Designing an antibody Fv against a bacterial DUF6998 protein

The target is a bacterial protein containing a DUF6998 domain. Its site combines helical residues, including Gln, Lys and small hydrophobic side chains, with a basic patch on strands and loops.

Target sequence: MKHIEQVPAKIREIYKIVSELEDMFGRHFTPDGHMVGSIGEVLAAYHYNLELLPASAERHDAVTKDGINVQIKATQARTIGLRSKPEHLIVLHLRKDGTNVEVFNGPGKLAWEQAGKLQKNGQRSIGVAKLSQIMEALNDKVKLPRKP

Starting heavy and light variable domains: VH: DVQLQESGPSLVKPSQTLSLTCSVTGDTKTSKFWSWIRKFPGNRLEYMGYVLDSEMIFYNPSLKSRISITRDTSKNQYYLDLNSVTTEDTATYYCANLLLQYWGQGTLVTVSA VL: DIVLTQSPATLSVTPGNSVSLSCRASQSVSNLLHWYQQKSHESPRLLIKYASTLQSGIPSRFSGSGSGTDFTLSINSVETEDFGMYFCQQGNDDPLTFGGGTKLEIK

Modelled complex:
Amino acid sequence: MKHIEQVPAKIREIYKIVSELEDMFGRHFTPDGHMVGSIGEVLAAYHYNLELLPASAERHDAVTKDGINVQIKATQARTIGLRSKPEHLIVLHLRKDGTNVEVFNGPGKLAWEQAGKLQKNGQRSIGVAKLSQIMEALNDKVKLPRKP
Amino acid sequence: DVQLQESGPSLVKPSQTLSLTCSVTGDTKTSKFWSWIRKFPGNRLEYMGYVLDSEMIFYNPSLKSRISITRDTSKNQYYLDLNSVTTEDTATYYCANLLLQYWGQGTLVTVSA
Amino acid sequence: DIVLTQSPATLSVTPGNSVSLSCRASQSVSNLLHWYQQKSHESPRLLIKYASTLQSGIPSRFSGSGSGTDFTLSINSVETEDFGMYFCQQGNDDPLTFGGGTKLEIK
């Protein structure tokens, strides 16, 4: 992808502007909805050297050079929702300064097996703290390489 | 290795706010969540809550609106505030990482008139 | 909240003998069950994580087993340094909870 190297700086610029507006007006400007999803996808594509799939793609958001399908979740909340079992799952916590924390990087089966009941919205919920516990138990060999 | 140290008052009056500080030193690269736990007289342990970088927070519903956990990453410290304390809040308070692999020494806080 | 029931409350043992401590969960916690030791005037120490994984630096006489709702901590050939309190803790659901503890004491 062209311009992938600009992604971390561009995201930090967005959150800098958001923070400035919040300070000026005392109102919420924090990205949500589709914007948070897209931020997560481009950050993961940068960090894990992924090719993003078309927005219309089902079940996965990206693929590695070796053909591993990757579902990407970005969150500012304590839980994520899974609609299906991903091959590989990346979960990022987005900070208010535009940086992120790797919460999960591993086989999607492990998160799927620990997710809660199927909800009315067609998703199964799993907590970020629970994902962190599963992640810390994983062998590094099953994780995708991450660049800073 | 990670080292944690609690600091704060050992005596707090009823209805006041209990405020504690946890100072973290050492290699924190692998531990991203930080927790407060307390041990009551009689050896009952309660997980009070946890924080990830002051932005992602969980509080035990039993403590609800009384608890606040915050972090100052520049000082590598995180804080517990427990409002409106009663004698039932007398306990030894520990800070720890999420997996409870690293614990502070604990600090006894007595709530008494 | 998930309730963890530990039994027995107190276990008296002669050094050199082996013991098993029980932790029963009110609902499945999968393998997200951890064991801690706490001696008098000390902080808790992690012994076993994820039901059966021995924490680095813990003697191999400690072992854990179980999944779902029934878990066991075993100490093969108890040593005098092993006396104290033992707690289980579940990481499956918020709020995270501890068992009531088992006191291991000299017979």

Numbering runs sequentially along each chain. Residues labelled heavy or light belong to the antibody, and all others to the target. All structures and changes in binding are computed, not measured. Each mutant is compared with the parent, the best design so far.

1. Would a mutant with heavy F33P and I57D outcompete the parent? No, it is predicted to lose badly. In the parent, heavy Phe33 rests against Val128 and Ser132, while heavy Ile57 grazes Arg78. The mutant has no reliable pose, so losing the aromatic ring is only a possible cause.

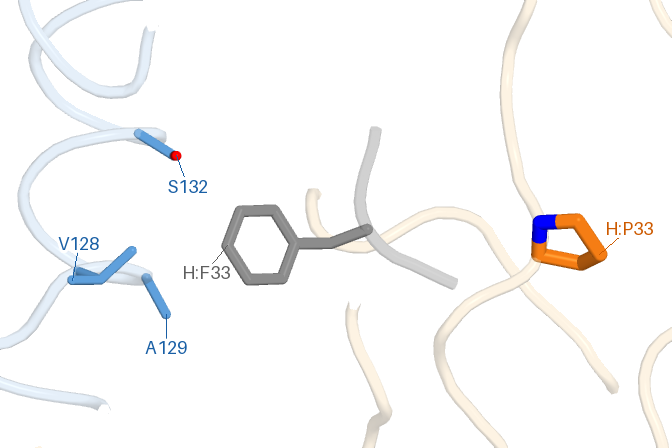
Heavy F33P, laid onto the parent's pose near Val128, Ala129 and Ser132, with the old side chain gray, the new one orange and target residues blue. Each close-up shows one of several predicted models, with close polar atoms joined by dashes; some don't hold up in repeat predictions, and the text doesn't count them.

2. Are heavy D53Q, L98N and L99Q likely to harm binding? Yes, severely, and the model cannot place the mutant with confidence. The replacements remove the charge that pairs heavy Asp53 with Arg95 and put polar amides where leucines meet Ala129, Gln133 and Glu136.

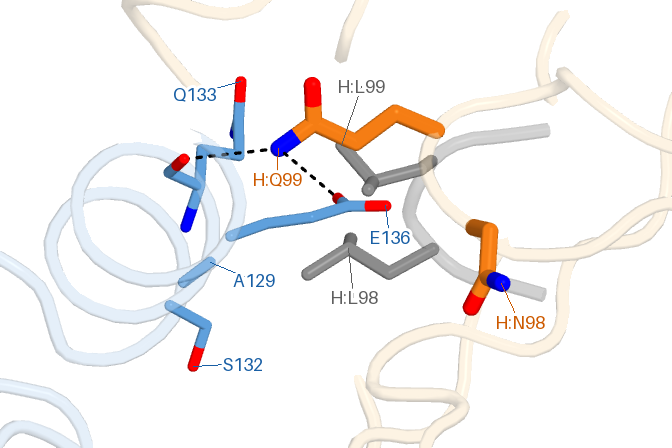
Heavy L98N and L99Q beside Ala129, Ser132, Gln133 and Glu136.

3. Do heavy D53S and E55D with light Y50G compromise binding? Yes, predicted binding is far weaker. The parent's heavy Asp53 pairs with Arg95, heavy Glu55 hydrogen-bonds to the Lys96 backbone, and light Tyr50 contacts Gln133 and Ala137. Serine lacks the charge and glycine the ring, but without a dependable pose the cause stays open.

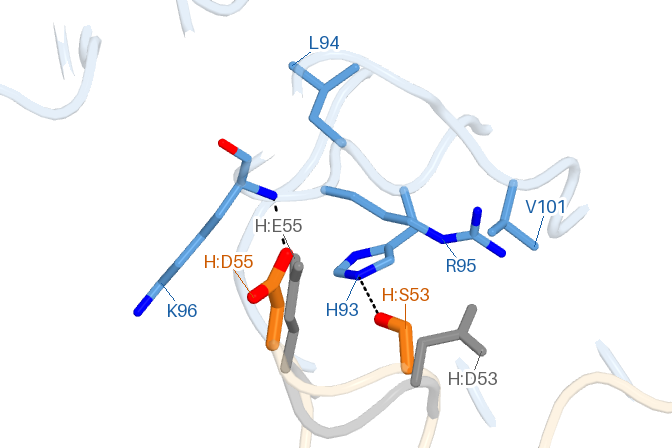
Heavy D53S and E55D near His93, Arg95 and Lys96.

4. Would heavy S31D with light L32F and P95L beat the parent? Yes, by a wide predicted margin, and this mutant becomes the parent. Light Leu32 packs only against Lys130, whereas phenylalanine also reaches Gln114, Gln133 and Ile134. Neither of the other positions touches the target steadily, before or after, so the broader ring is the likeliest explanation.

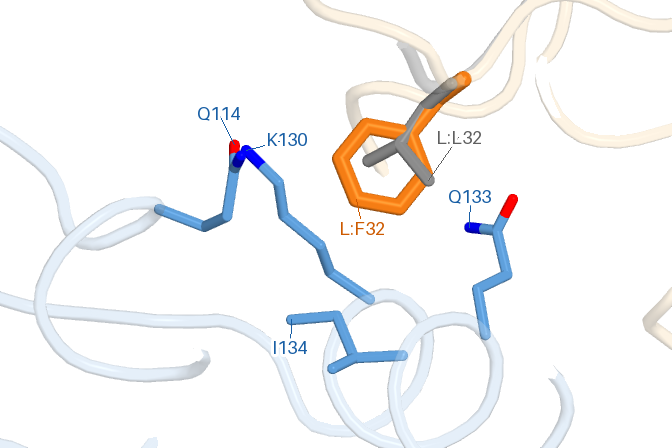
Light L32F among Gln114, Lys130, Gln133 and Ile134.

5. Are heavy F33W, light S30D and light F32Y likely to be harmful? Yes, very, and no trustworthy pose emerges. Larger rings may crowd heavy Phe33's place at Val128 or light Phe32's by Ile134, while aspartate may disturb light Ser30's hydrogen bond to Gln114.

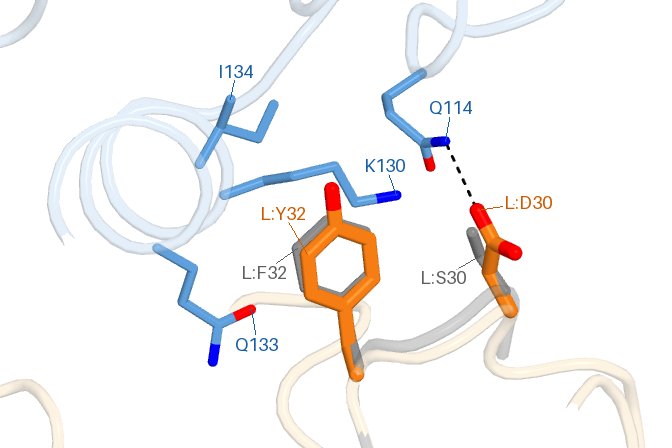
Light S30D and F32Y near Gln114, Lys130, Gln133 and Ile134.

6. Do heavy L52Y, light N92T and light D94F compromise binding? Yes, the expected loss is large. In the parent these positions pack against His93, hydrogen-bond to Lys130 and form a salt bridge with Arg78, respectively. Phenylalanine cannot keep that bridge, though the mutant's pose is too uncertain to assign blame.

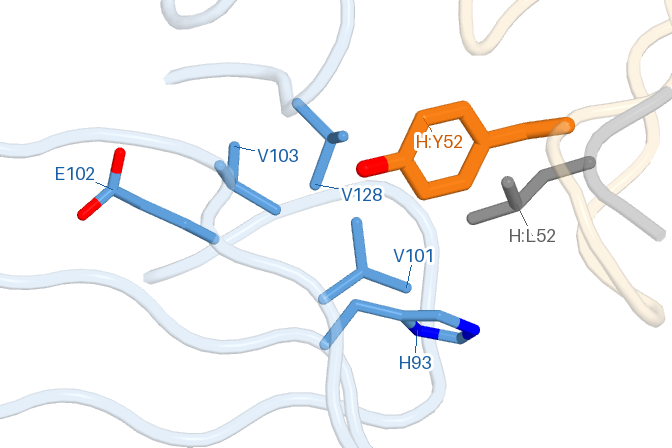
Heavy L52Y near His93, Val101 and Val128.

7. Would heavy M56L with light G91S outcompete the parent? Yes, plausibly it would, and both are carried forward. Heavy Leu56 keeps methionine's contacts with Ala77, Arg78, His93 and Val128. Light Ser91 retains glycine's backbone hydrogen bond to Gln133 and adds one through its hydroxyl. That bond may help, as may heavy Phe33's added packing on Ala129 and Ser132, although hydrogen bonds to Glu136 disappear.

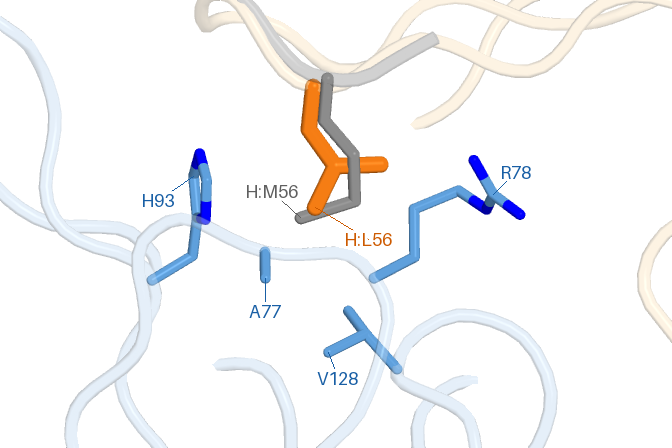
Heavy M56L among Ala77, Arg78, His93 and Val128.

8. Are light S30G, F32L and N92Y likely to hurt binding? Yes, considerably. Light Gly30 loses the hydrogen bond to Gln114, light Leu32 touches only Lys130, and light Tyr92 bonds to Lys130 through its backbone instead of a side chain. The result fits the idea that this helical surface rewards phenylalanine's reach.

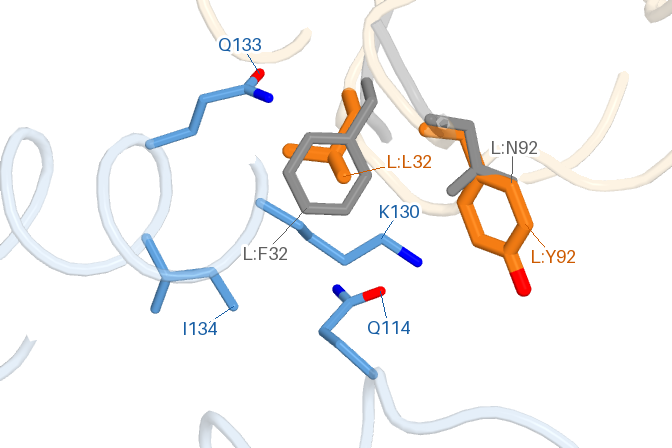
Light F32L and N92Y beside Gln114, Lys130, Gln133 and Ile134.

9. Do heavy K29I, E55D and L99M compromise binding? No, they are predicted to strengthen it, giving a new parent. Heavy Asp55 adds a salt bridge to Lys96, against which glutamate now merely packs. Heavy Met99 keeps Gln133 but leaves Glu136. Heavy position 29 makes no steady contact either way, yet nearby heavy Thr30 and Asp31 now engage Arg95, through a backbone hydrogen bond and a salt bridge. Better charge pairing probably outweighs losses such as light Lys49's bridge to Glu136.

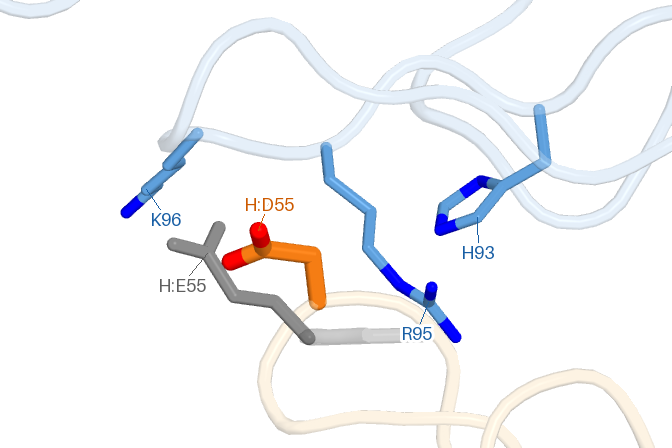
Heavy E55D near His93, Arg95 and Lys96.

10. Would heavy F33L, Y50L and I57T outcompete the parent? No, plausibly this mutant would lose. Heavy Phe33 covers Val128, Ala129 and Ser132, and heavy Tyr50 meets Ala129, but the leucines only brush this surface. Heavy position 57 remains marginal. These small target side chains seem to need broad rings against them.

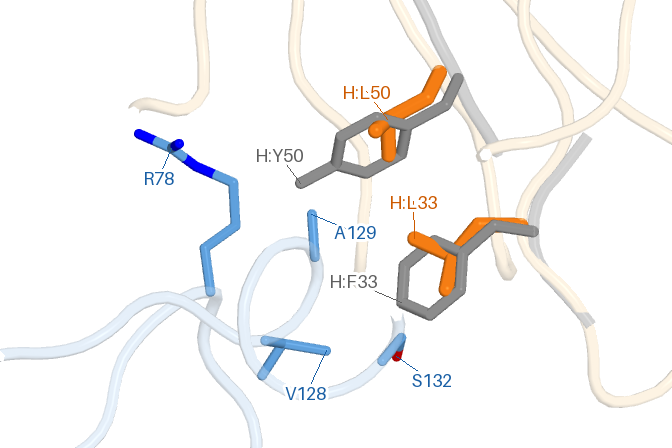
Heavy F33L and Y50L facing Val128, Ala129 and Ser132.

11. Are heavy F33Y, heavy I57V and light D94F likely to be harmful? Yes, markedly. Heavy Tyr33 keeps Ser132 but loses Val128 and Ala129, perhaps because its hydroxyl fits poorly. Light Phe94 trades the Arg78 salt bridge for packing on Thr79 and Gly127. A new backbone hydrogen bond from heavy Val57 to Arg78 apparently cannot compensate.

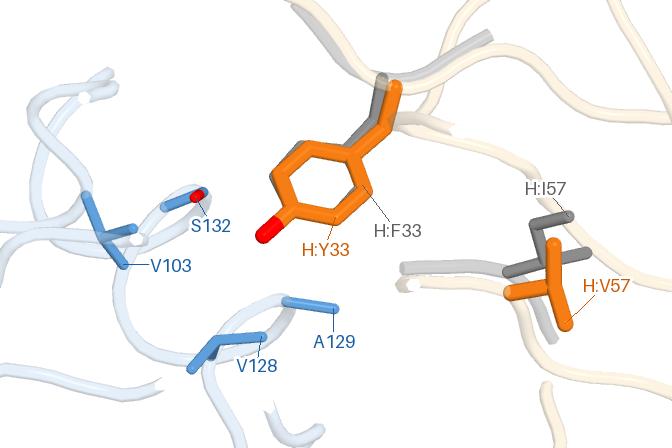
Heavy F33Y and I57V, with Val128, Ala129 and Ser132 drawn.

12. Do heavy L52P and D55H compromise binding? Yes, predicted binding falls sharply. Heavy Pro52 loses leucine's contact with His93, and heavy His55 touches Lys96 without the salt bridge. Heavy Thr30's bond to Arg95 also goes, so proline may be reshaping the neighboring loops.

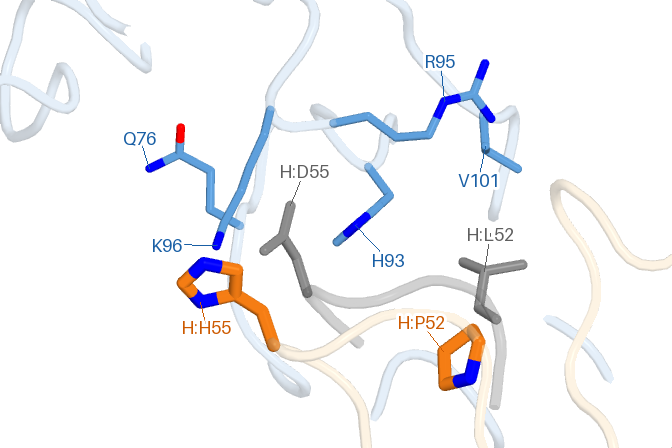
Heavy L52P and D55H near His93, Arg95 and Lys96.

13. Would heavy D31Q and S54P with light S91G beat the parent? No, the mutant is expected to bind less well. Neutral heavy Gln31 gives up the Arg95 salt bridge and only skims Val101, while light Gly91 loses the hydrogen bonds to Gln133. Either could explain the decline; heavy position 54 makes no steady contact in either design.

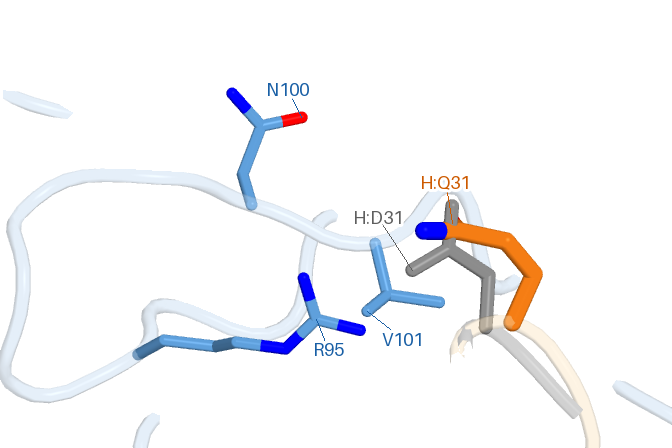
Heavy D31Q beside Arg95, Asn100 and Val101.

14. Are heavy D31F, L52V and I57Y likely to harm binding? Yes, likely so. Heavy Phe31 lies against Arg95 and Val101 but offers no charge. The shorter heavy Val52 no longer reaches His93, which heavy Asp53 also loses, and heavy Tyr57 still just grazes Arg78. Packing on Arg95 appears a poor substitute for pairing with it.

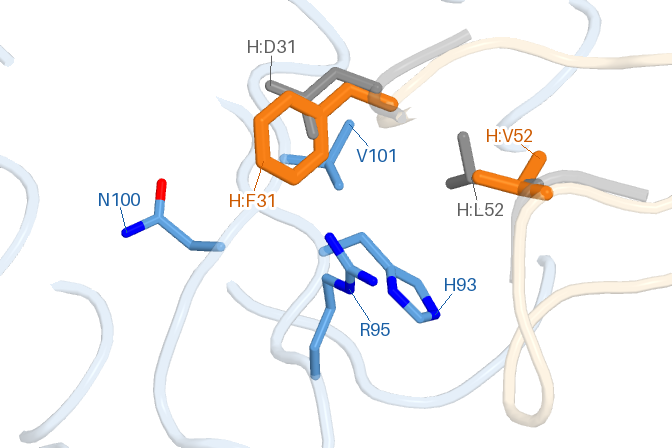
Heavy D31F and L52V near His93, Arg95 and Val101.

15. Do heavy I57V, heavy M99Q and light S30K compromise binding? No, predicted binding is about the same, and the parent stays. Heavy Val57 remains peripheral, and heavy Gln99 shifts from Gln133 to Glu136. Light Lys30 swaps the Gln114 hydrogen bond for one to the Glu113 backbone, while approaching the like-charged Lys130. These positions may be tolerant, or the effects may cancel.

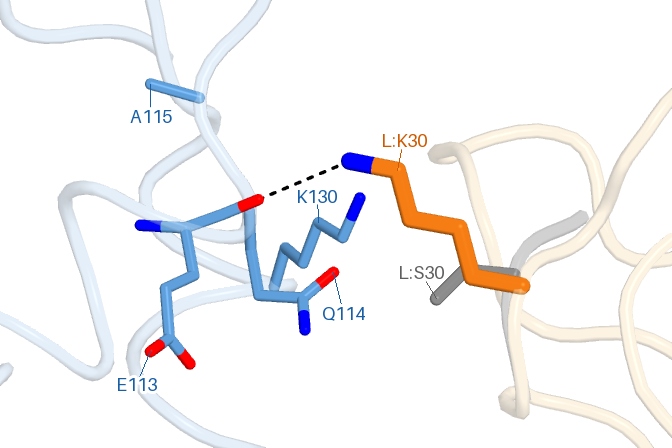
Light S30K near Glu113, Gln114 and Lys130.

16. Would heavy D53W and L56V with light S91P outcompete the parent? No, it is predicted to fall far behind. Heavy Trp53 adds packing on Val101 but forfeits the His93 hydrogen bond and Arg95 salt bridge. Heavy Val56 keeps His93 but loses Arg78 and Val128, and light Pro91 touches Gln133 without hydrogen bonding. Lost polar bonds and shorter reach probably both matter.

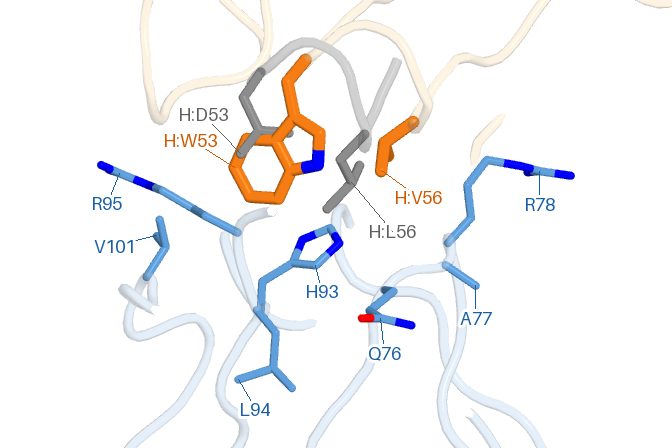
Heavy D53W and L56V near Arg78, His93, Arg95 and Val101.

The best design is mutant 9, which has a confidently modelled interface and is predicted to bind far better than the start. It carries heavy K29I, S31D, E55D, M56L and L99M, and light L32F, G91S and P95L.

Final sequences: VH: DVQLQESGPSLVKPSQTLSLTCSVTGDTITDKFWSWIRKFPGNRLEYMGYVLDSDLIFYNPSLKSRISITRDTSKNQYYLDLNSVTTEDTATYYCANLMLQYWGQGTLVTVSA VL: DIVLTQSPATLSVTPGNSVSLSCRASQSVSNFLHWYQQKSHESPRLLIKYASTLQSGIPSRFSGSGSGTDFTLSINSVETEDFGMYFCQQSNDDLLTFGGGTKLEIK

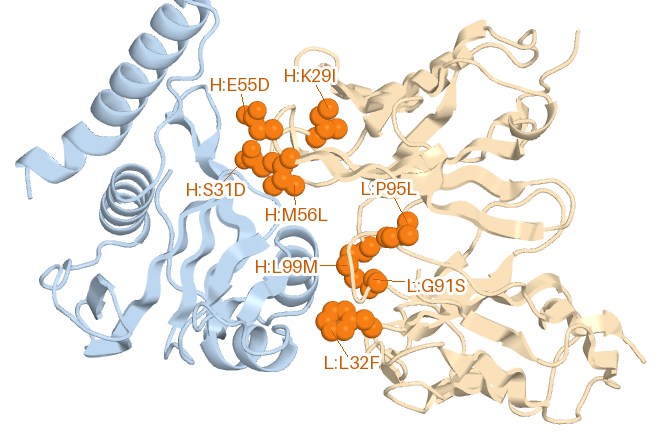
The final complex, with the target pale blue, the antibody pale orange and side chains that differ from the start as orange spheres.

Because replacements come in groups, the preference at any single position is an inference. Against the basic patch, the predictions favor aspartates: heavy 31 and 53 for Arg95, heavy 55 for Lys96, and light 94 for Arg78. They favor leucines at heavy 52 and 56, long enough to cover His93 and, from 56, Arg78 and Val128.

On the helical surface, they favor phenylalanine at heavy 33 and light 32, tyrosine at heavy 50, and hydrogen bonds from light Ser91 and Tyr50 to Gln133 and from light Asn92 to Lys130. Heavy 57, heavy 99 and light 30 look more forgiving. The predictions argue against removing the paired charges, resizing the phenylalanines, shortening the leucines at heavy 52 and 56, or putting proline at contact positions.